The target is a DUF559 domain-containing protein from Aliivibrio, possibly just one domain of it.

Target sequence: MTLIYNKSKHKTLRQKLRSEVPTAERVLWNKLRRNQLNVKFRRQYGIGRYVCDFYNAEYKLVIELDGDSHFTPEAENYDAIRNEYMRNLGMSVLRFTNQDIMNNINGVIEFILIHIDQLKSE

Starting nanobody (VHH), numbered sequentially along the chain: EVQLLESGGGEVQPGGSLRLSCAASGFTISSYDTSWYRQAPGKQREWVSTITTNGKAAYAESVKGRFTISRDNAKNTLYLQMSSLRAEDTAVYYCAKQKPGSGFSISGVDSWGQGTLVTVKP

Structure prediction before any mutation:
Amino acid sequence: MTLIYNKSKHKTLRQKLRSEVPTAERVLWNKLRRNQLNVKFRRQYGIGRYVCDFYNAEYKLVIELDGDSHFTPEAENYDAIRNEYMRNLGMSVLRFTNQDIMNNINGVIEFILIHIDQLKSE
Amino acid sequence: EVQLLESGGGEVQPGGSLRLSCAASGFTISSYDTSWYRQAPGKQREWVSTITTNGKAAYAESVKGRFTISRDNAKNTLYLQMSSLRAEDTAVYYCAKQKPGSGFSISGVDSWGQGTLVTVKP
């Protein structure tokens, strides 16, 4: 299990993603960073062969931001395979669009807190 | 066959109230996160509110404090109580069933209703 989370070979991909989608990711990170929700999130965290936008290890919670480029059949297939991989590791995945973040950041935070509370009760 | 049938839309003056209903069939409403979305003419469909399987609710900032999502498990029906309505609330309102684990992301909706029109007139 531990070896799956140490994937230095994904560094270049993580760097690229950060440079290409800074606005929505930055808005959400500004609300997650520094334990603001009383849980620790990391950005661009490698889990196996995939890089997650945000990850909380305590509750195994993955948060993904969907851009418009994720609406092709190939992207949908990759998302399905990726989600199954994450779920087989015991991860919970929450997905938000860039519009969710930019227009509804407080609602996004509220939903994240609701989901964390559900995971605590399991 | 999953079906979602919205009702309760209509014309109302600013400051008025309406209650929307969404009768669900083909699935148990308490077993899935369910949401309201809305789409104003010429605009993208936007998230309004979600109620989780555990009965917790999240709201878009623009409606928080004015709208209340709820459900009646015996009637298999989702509700949206709207109060203090404003001109910008004019839209077609859609009931949505969320895929397990997808949160309130629009990409996680697997079933939509046909919508009910709410018009707030000056």
């Amino acid at each position: 299990m531990t070896l799956i989370y140490n994937k230095s070979k994904h560094k270049t991909l993580r760097q690229k993603l950060r440079s290409e989608v800074p606005t929505a990711e930055r808005v959400l990170w500004n609300k997650l960073r520094r334990n603001q929700l009383n849980v620790k999130f990391r950005r661009q965290y490698g889990i196996g062969r995939y890089v997650c936008d945000f990850y909380n290890a305590e509750y195994k919670l993955v948060i993904e931001l969907d851009g418009d480029s994720h609406f092709t059949p190939e992207a949908e297939n990759y998302d399905a395979i990726r989600n199954e991989y994450m779920r087989n590791l015991g991860m919970s995945v929450l997905r938000f669009t860039n519009q969710d973040i930019m227009n509804n950041i407080n609602g996004v935070i509220e939903f994240i807190l609701i989901h964390i509370d559900q995971l605590k009760s399991e | 066959e999953v079906q979602l049938l919205e009702s309760g839309g209509g014309e109302v003056q600013p400051g008025g109230s309406l209650r929307l209903s969404c009768a669900a069939s083909g699935f148990t409403i308490s077993s899935y996160d369910t949401s309201w979305y809305r789409q104003a003419p010429g605009k993208q469909r936007e998230w309004v509110s979600t109620i989780t399987t555990n009965g917790k609710a999240a709201y878009a900032e623009s409606v928080k404090g004015r709208f209340t999502i709820s459900r009646d498990n015996a009637k298999n029906t989702l509700y949206l109580q709207m109060s203090s309505l404003r001109a910008e609330d004019t839209a077609v309102y859609y009931c949505a069933k969320q895929k397990p684990g997808s949160g309130f992301s629009i990409s996680g909706v697997d079933s939509w209703g046909q919508g009910t029109l709410v018009t707030v007139k000056p």

All structures and binding effects here are computed predictions, not measurements.

The first variant is K56R/Q98K. The binder's Lys56, in CDR2, rests against target Ile114, while Gln98 in CDR3 has no stable contact with the target. The double mutation boosts predicted affinity and becomes the running best. Arg56 stays against Ile114 and adds a salt bridge to target Asp117, and binder Gly103 gains a main-chain hydrogen bond with target Arg95. Lys98 finds no steady partner. Arginine's longer reach is a plausible reason, but the effects of the two mutations cannot be separated.

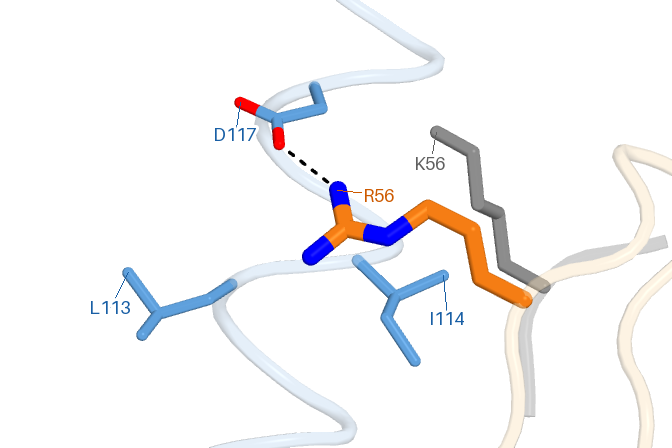
K56R, with the old side chain in gray, the new one in orange, and target Leu113, Ile114 and Asp117 in blue. Dashes in these pictures mark polar contacts in a single prediction; the text goes by what most predictions agree on, which may be fewer bonds.

Y59R replaces a CDR2 tyrosine that only grazes target Gly107 and Glu110. This mutation improves modelled affinity and is carried forward. Arg59 forms a salt bridge and a backbone hydrogen bond with Glu110, while binder Ala58 loses touch with that glutamate. A positive charge suits an acidic neighbor, though the gain may instead come from removing a poorly placed ring.

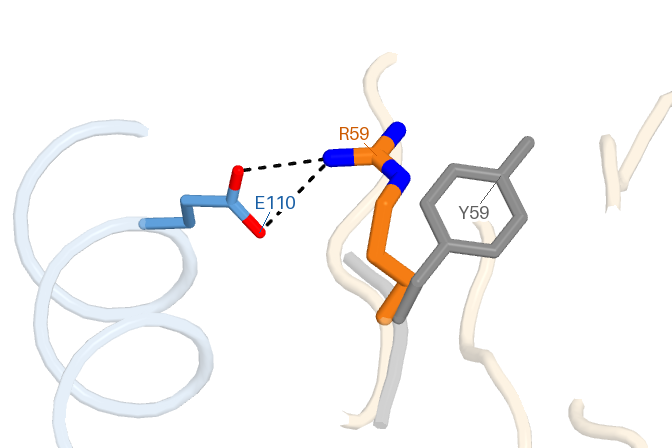
Y59R beside target Glu110.

R59I exchanges that arginine, paired with target Glu110, for a branched hydrocarbon. The change seems to do next to nothing for predicted binding, so Arg59 stays. Ile59 loses both polar bonds and merely brushes target Gly107 and Glu110. The salt bridge therefore looks dispensable, which suggests that losing tyrosine mattered more than gaining arginine.

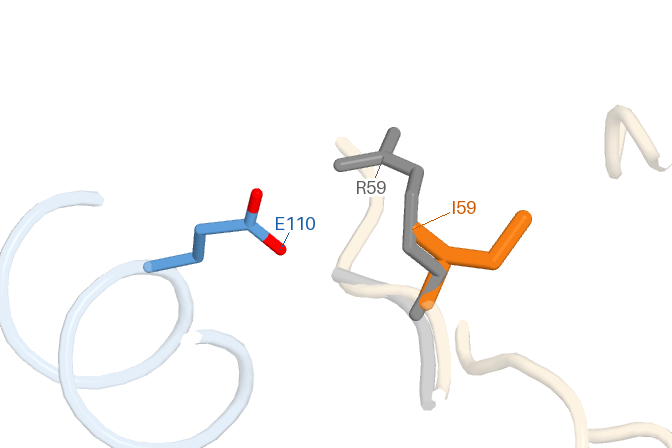
R59I beside target Glu110.

F104K alters the CDR3 phenylalanine that nestles among target Phe96, Asp100, Gly107, Val108 and Phe111 and makes a backbone hydrogen bond to Asp100. F104K is a large loss for predicted binding and is dropped. The binder can no longer be placed reliably on the target. This mostly nonpolar pocket probably needs the phenyl ring and has little tolerance for a buried charge.

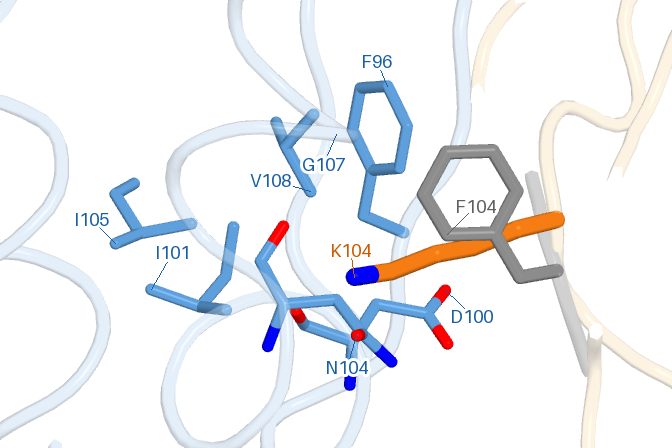
F104K laid onto the earlier pose, among target residues including Phe96, Asp100, Gly107 and Val108.

A58Y/S102Q enlarges two small binder residues: Ala58 in CDR2, which touches target Phe111, and Ser102 in CDR3, which skims target Arg95 and Phe111. It would seem that the pair leaves computed affinity far lower, and neither mutation is kept. No dependable binding arrangement emerges. Crowding near Phe111 is a reasonable guess, but either mutation could be responsible.

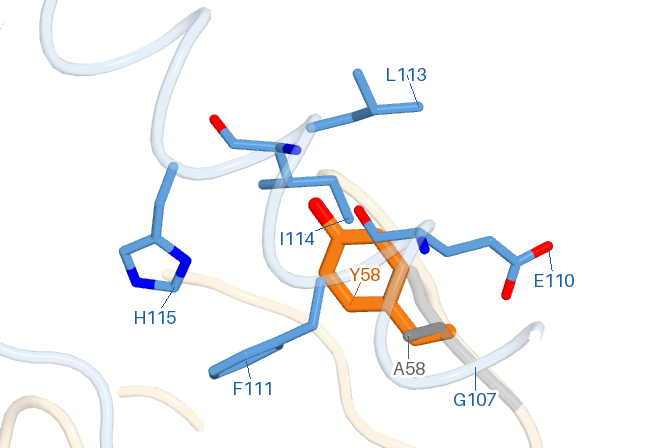
A58Y superimposed on the earlier pose, near target residues including Gly107, Glu110, Phe111 and Ile114.

T50Q/S105D changes two lightly engaged binder residues, Thr50 of CDR2 near target Phe111 and Ser105 of CDR3 near target Thr97 and Asp100. The double mutation severely compromises predicted affinity, so the running best stands. The binder shifts, with Gln50 pressing on Phe111 and Asp105 just reaching target Arg95. Binder Trp47 moves from target Asn104 to Phe111, and new hydrogen bonds reach target Asp117 and Gln118. However, binder Thr52 leaves Phe111 and binder Gly101 loses its main-chain bond to Arg95. The rearranged interface apparently fits less well, through either mutation or both.

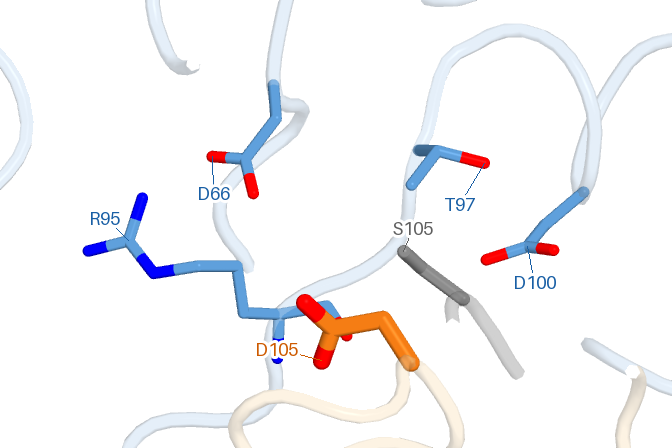
S105D with target Asp66, Arg95, Thr97 and Asp100.

A58I puts a larger aliphatic group where the binder's alanine contacts only target Phe111. This mutation improves predicted affinity and joins the running best. Ile58 lies across Gly107, Glu110, Phe111 and Ile114 on one face of a target helix. In CDR3, Phe104 gains contact with target Asn104, and Ser105 settles against target Thr97 with a hydrogen bond. Binder Arg59 gives up its bonds to Glu110, and binder Thr53 its bond to target Gln118. Snugly filling the space beside the helix's glycine likely outweighs those polar losses.

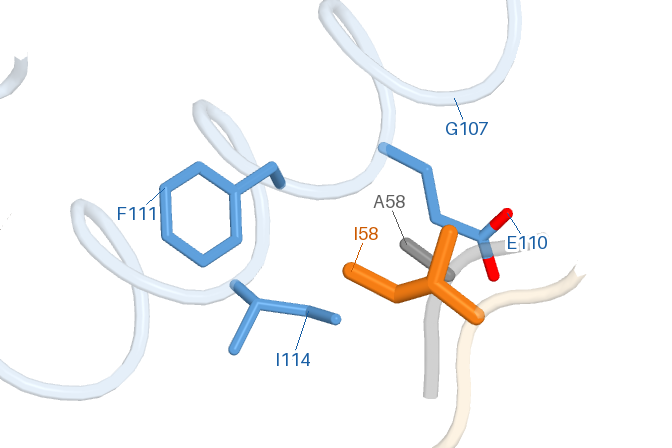
A58I with target Gly107, Glu110, Phe111 and Ile114.

R56M/F104L replaces binder Arg56, which contacts target Ile114 and Asp117, and binder Phe104, which sits against target Asn104, Gly107, Val108 and Phe111. The change seems to hurt predicted binding badly and is discarded. The complex is too uncertain for new contacts to be read. Methionine cannot form a salt bridge and leucine may underfill the ring's pocket, but the share of each is unknown.

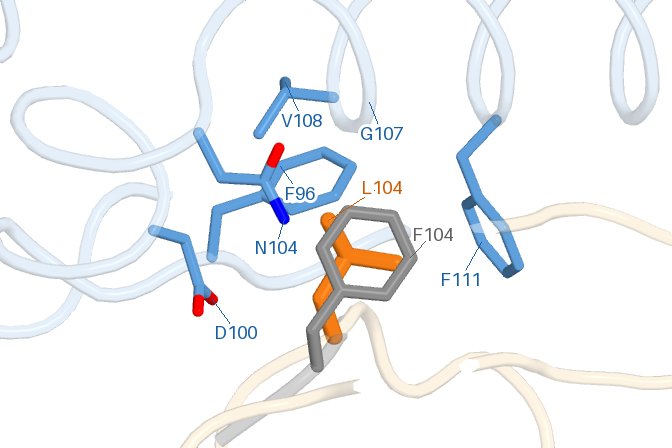
F104L among target residues including Phe96, Asn104, Val108 and Phe111.

G103N adds a side chain to a CDR3 glycine whose main chain hydrogen-bonds to that of target Arg95. G103N is a large loss for modelled binding, and glycine is retained. The variant has no well-defined position on the target. Lying so close to a target strand may require glycine's small size or its unusual backbone angles.

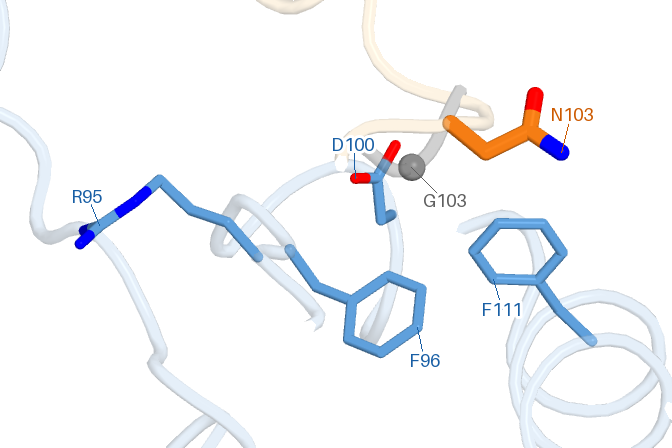
G103N overlaid on the earlier pose, with target Arg95, Phe96, Asp100 and Phe111.

G101D mutates another CDR3 glycine bonded to the backbone of target Arg95. It would seem that G101D leaves predicted affinity lower, so it is set aside. Asp101 keeps the backbone bond and adds a salt bridge to target Arg87, but binder Ser105 loses its hydrogen bond to target Thr97. Restricting the loop may cost more than the new charge pair returns.

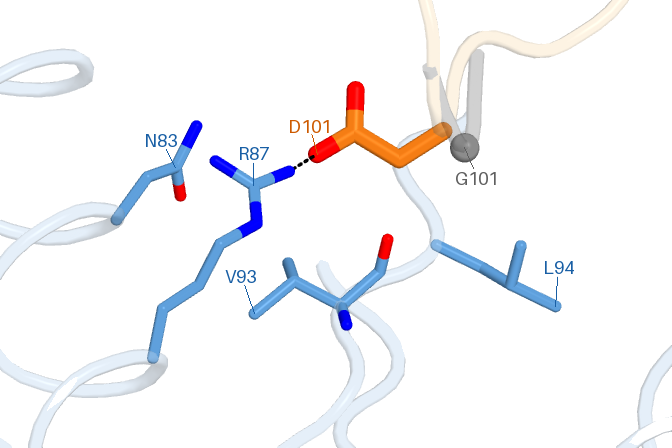
G101D with target Asn83, Arg87, Val93 and Leu94.

S105D now comes alone, at a binder serine that lies against target Thr97 and hydrogen-bonds to it and to target Asp100. The mutation spares predicted affinity, and the running best keeps serine. Asp105 retains the Thr97 contact and a backbone bond to Asp100, so serine's side-chain hydrogen bonds appear to be optional. This points toward T50Q, or the combination, in the earlier T50Q/S105D loss, although the background has since changed.

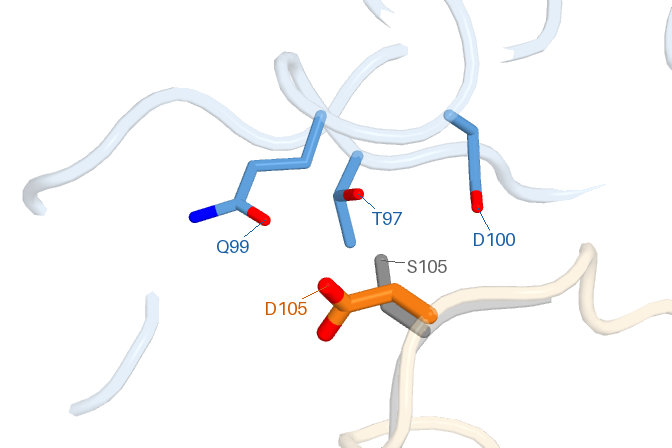
S105D with target Thr97, Gln99 and Asp100.

I58F puts a ring in place of the binder isoleucine spanning target Gly107, Glu110, Phe111 and Ile114. This mutation greatly weakens computed affinity and is rejected. Phe58 touches the same residues, but binder Trp47, Thr52 and Arg56 lose their respective links to target Asn104, Ile114 and Asp117. The bulky ring probably wedges its neighbors away from the helix.

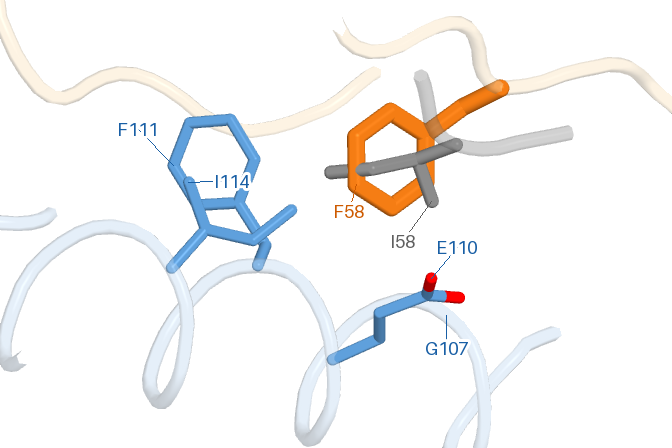
I58F against target Gly107, Glu110, Phe111 and Ile114.

S107T adds a methyl group to a CDR3 serine that leans on Phe71 in a target loop. The change seems to make little difference to predicted binding, so serine stays. Thr107 still meets Phe71, while binder Ser105 loses its hydrogen bond to target Thr97. This spot apparently accepts either small hydroxyl side chain.

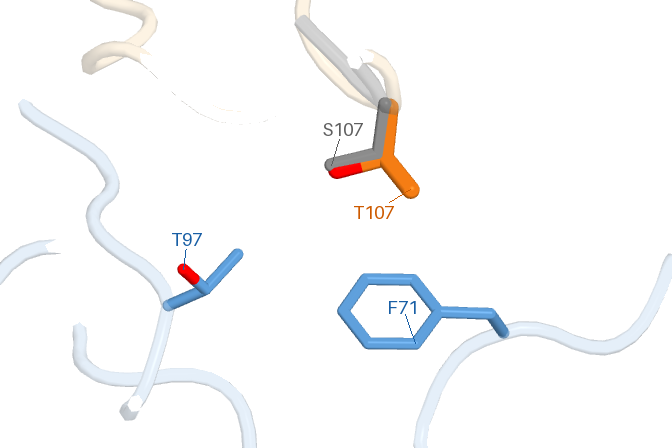
S107T with target Phe71 and Thr97.

I58M swaps binder Ile58, which covers target Gly107, Glu110, Phe111 and Ile114, for a flexible, unbranched residue. I58M is a loss for predicted binding, and Ile58 remains. Met58 reaches the same partners, yet binder Trp47 parts from target Asn104, and binder Thr52 from target Phe111 and Ile114. A compact shape appears to matter here as well as hydrophobicity.

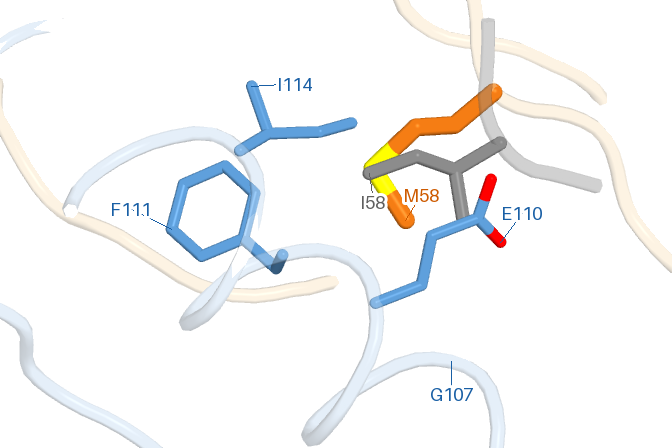
I58M against target Gly107, Glu110, Phe111 and Ile114.

S102G removes a CDR3 side chain that makes only glancing contact with target Arg95 and Phe111. It would seem that S102G leaves predicted affinity about where it was, and it is not adopted. Gly102 forms main-chain bonds with target Val93 and Arg95, and binder Phe104 forms one with Arg95, while binder Gly101 and Gly103 lose theirs. Elsewhere, hydrogen bonds to target Asn104 and Gln118 appear and the salt bridge of binder Arg56 disappears. These exchanges may simply cancel.

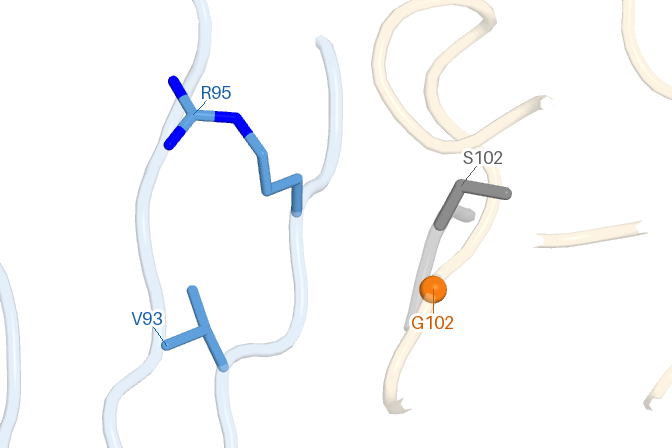
S102G beside target Val93 and Arg95.

I58A/K99R trims the binder isoleucine lying across the target helix and replaces Lys99, a CDR3 residue with no lasting target contact. The double mutation severely compromises modelled affinity, so the running best is unchanged. Ala58 reaches only target Phe111, and Arg99 has no steady partner. The CDR3 contacts that came with Ile58 vanish, while polar contacts such as binder Arg59's salt bridge to target Glu110 return. Given the A58I result, lost packing is the likely cause, though K99R may contribute.

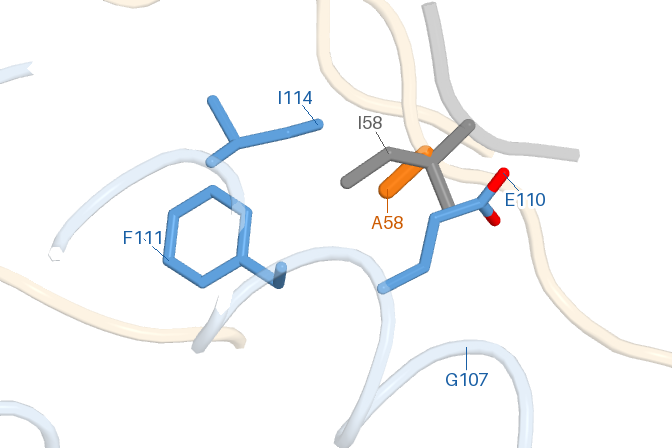
I58A with target Gly107, Glu110, Phe111 and Ile114.

F104H puts an imidazole ring where the binder's phenyl ring meets target Asn104, Gly107, Val108 and Phe111. This mutation greatly weakens predicted affinity and is not kept. The binder's placement is too unsettled to show new contacts. A ring alone is apparently not enough, as histidine is probably too small and polar for this pocket.

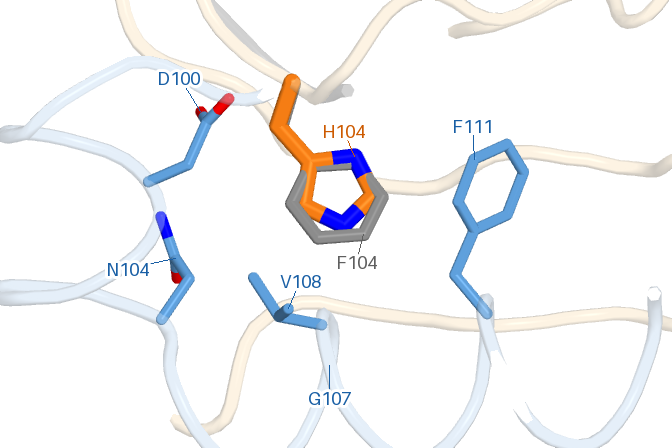
F104H laid onto the earlier pose, with target Asp100, Asn104, Gly107, Val108 and Phe111.

The best design overall is K56R/A58I/Y59R/Q98K, which has a confidently modelled interface and is predicted to bind far better than the starting nanobody.

Final sequence: EVQLLESGGGEVQPGGSLRLSCAASGFTISSYDTSWYRQAPGKQREWVSTITTNGRAIRAESVKGRFTISRDNAKNTLYLQMSSLRAEDTAVYYCAKKKPGSGFSISGVDSWGQGTLVTVKP

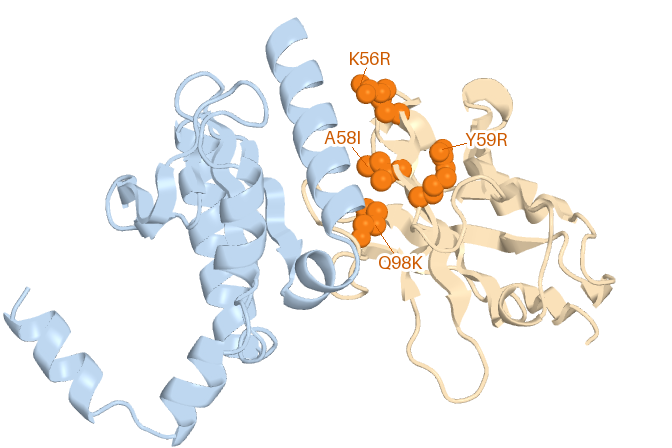
The whole final complex, with the target in pale blue, the binder in pale orange, and the side chains that differ from the start as orange spheres.

The predictions favor a binder with two well-fitted hydrophobic anchors. One is phenylalanine at binder position 104, against target Gly107, Val108 and Phe111. Lysine and histidine fare very poorly there, as does leucine when paired with R56M. The other is a compact, branched isoleucine at binder position 58, across the target helix from Gly107 to Ile114. Alanine seems too small for that site, methionine too long or flexible, and phenylalanine too bulky. Binder Trp47 and Thr52 flank these anchors, and variants that loosen their contacts tend to do worse.

Around the anchors, the predictions favor glycines at binder positions 101 and 103, where the main chain pairs with target Arg95. Arginine at binder position 56 seems to suit target Ile114 and Asp117, though it is never tested alone, and position 59 does about equally well with arginine or isoleucine in place of tyrosine. Binder positions 102, 105 and 107 tolerate glycine, aspartate and threonine, respectively. The things to avoid in the binder are polarity at 104, a ring at 58, side chains on the two glycines, and trading close packing for an extra salt bridge.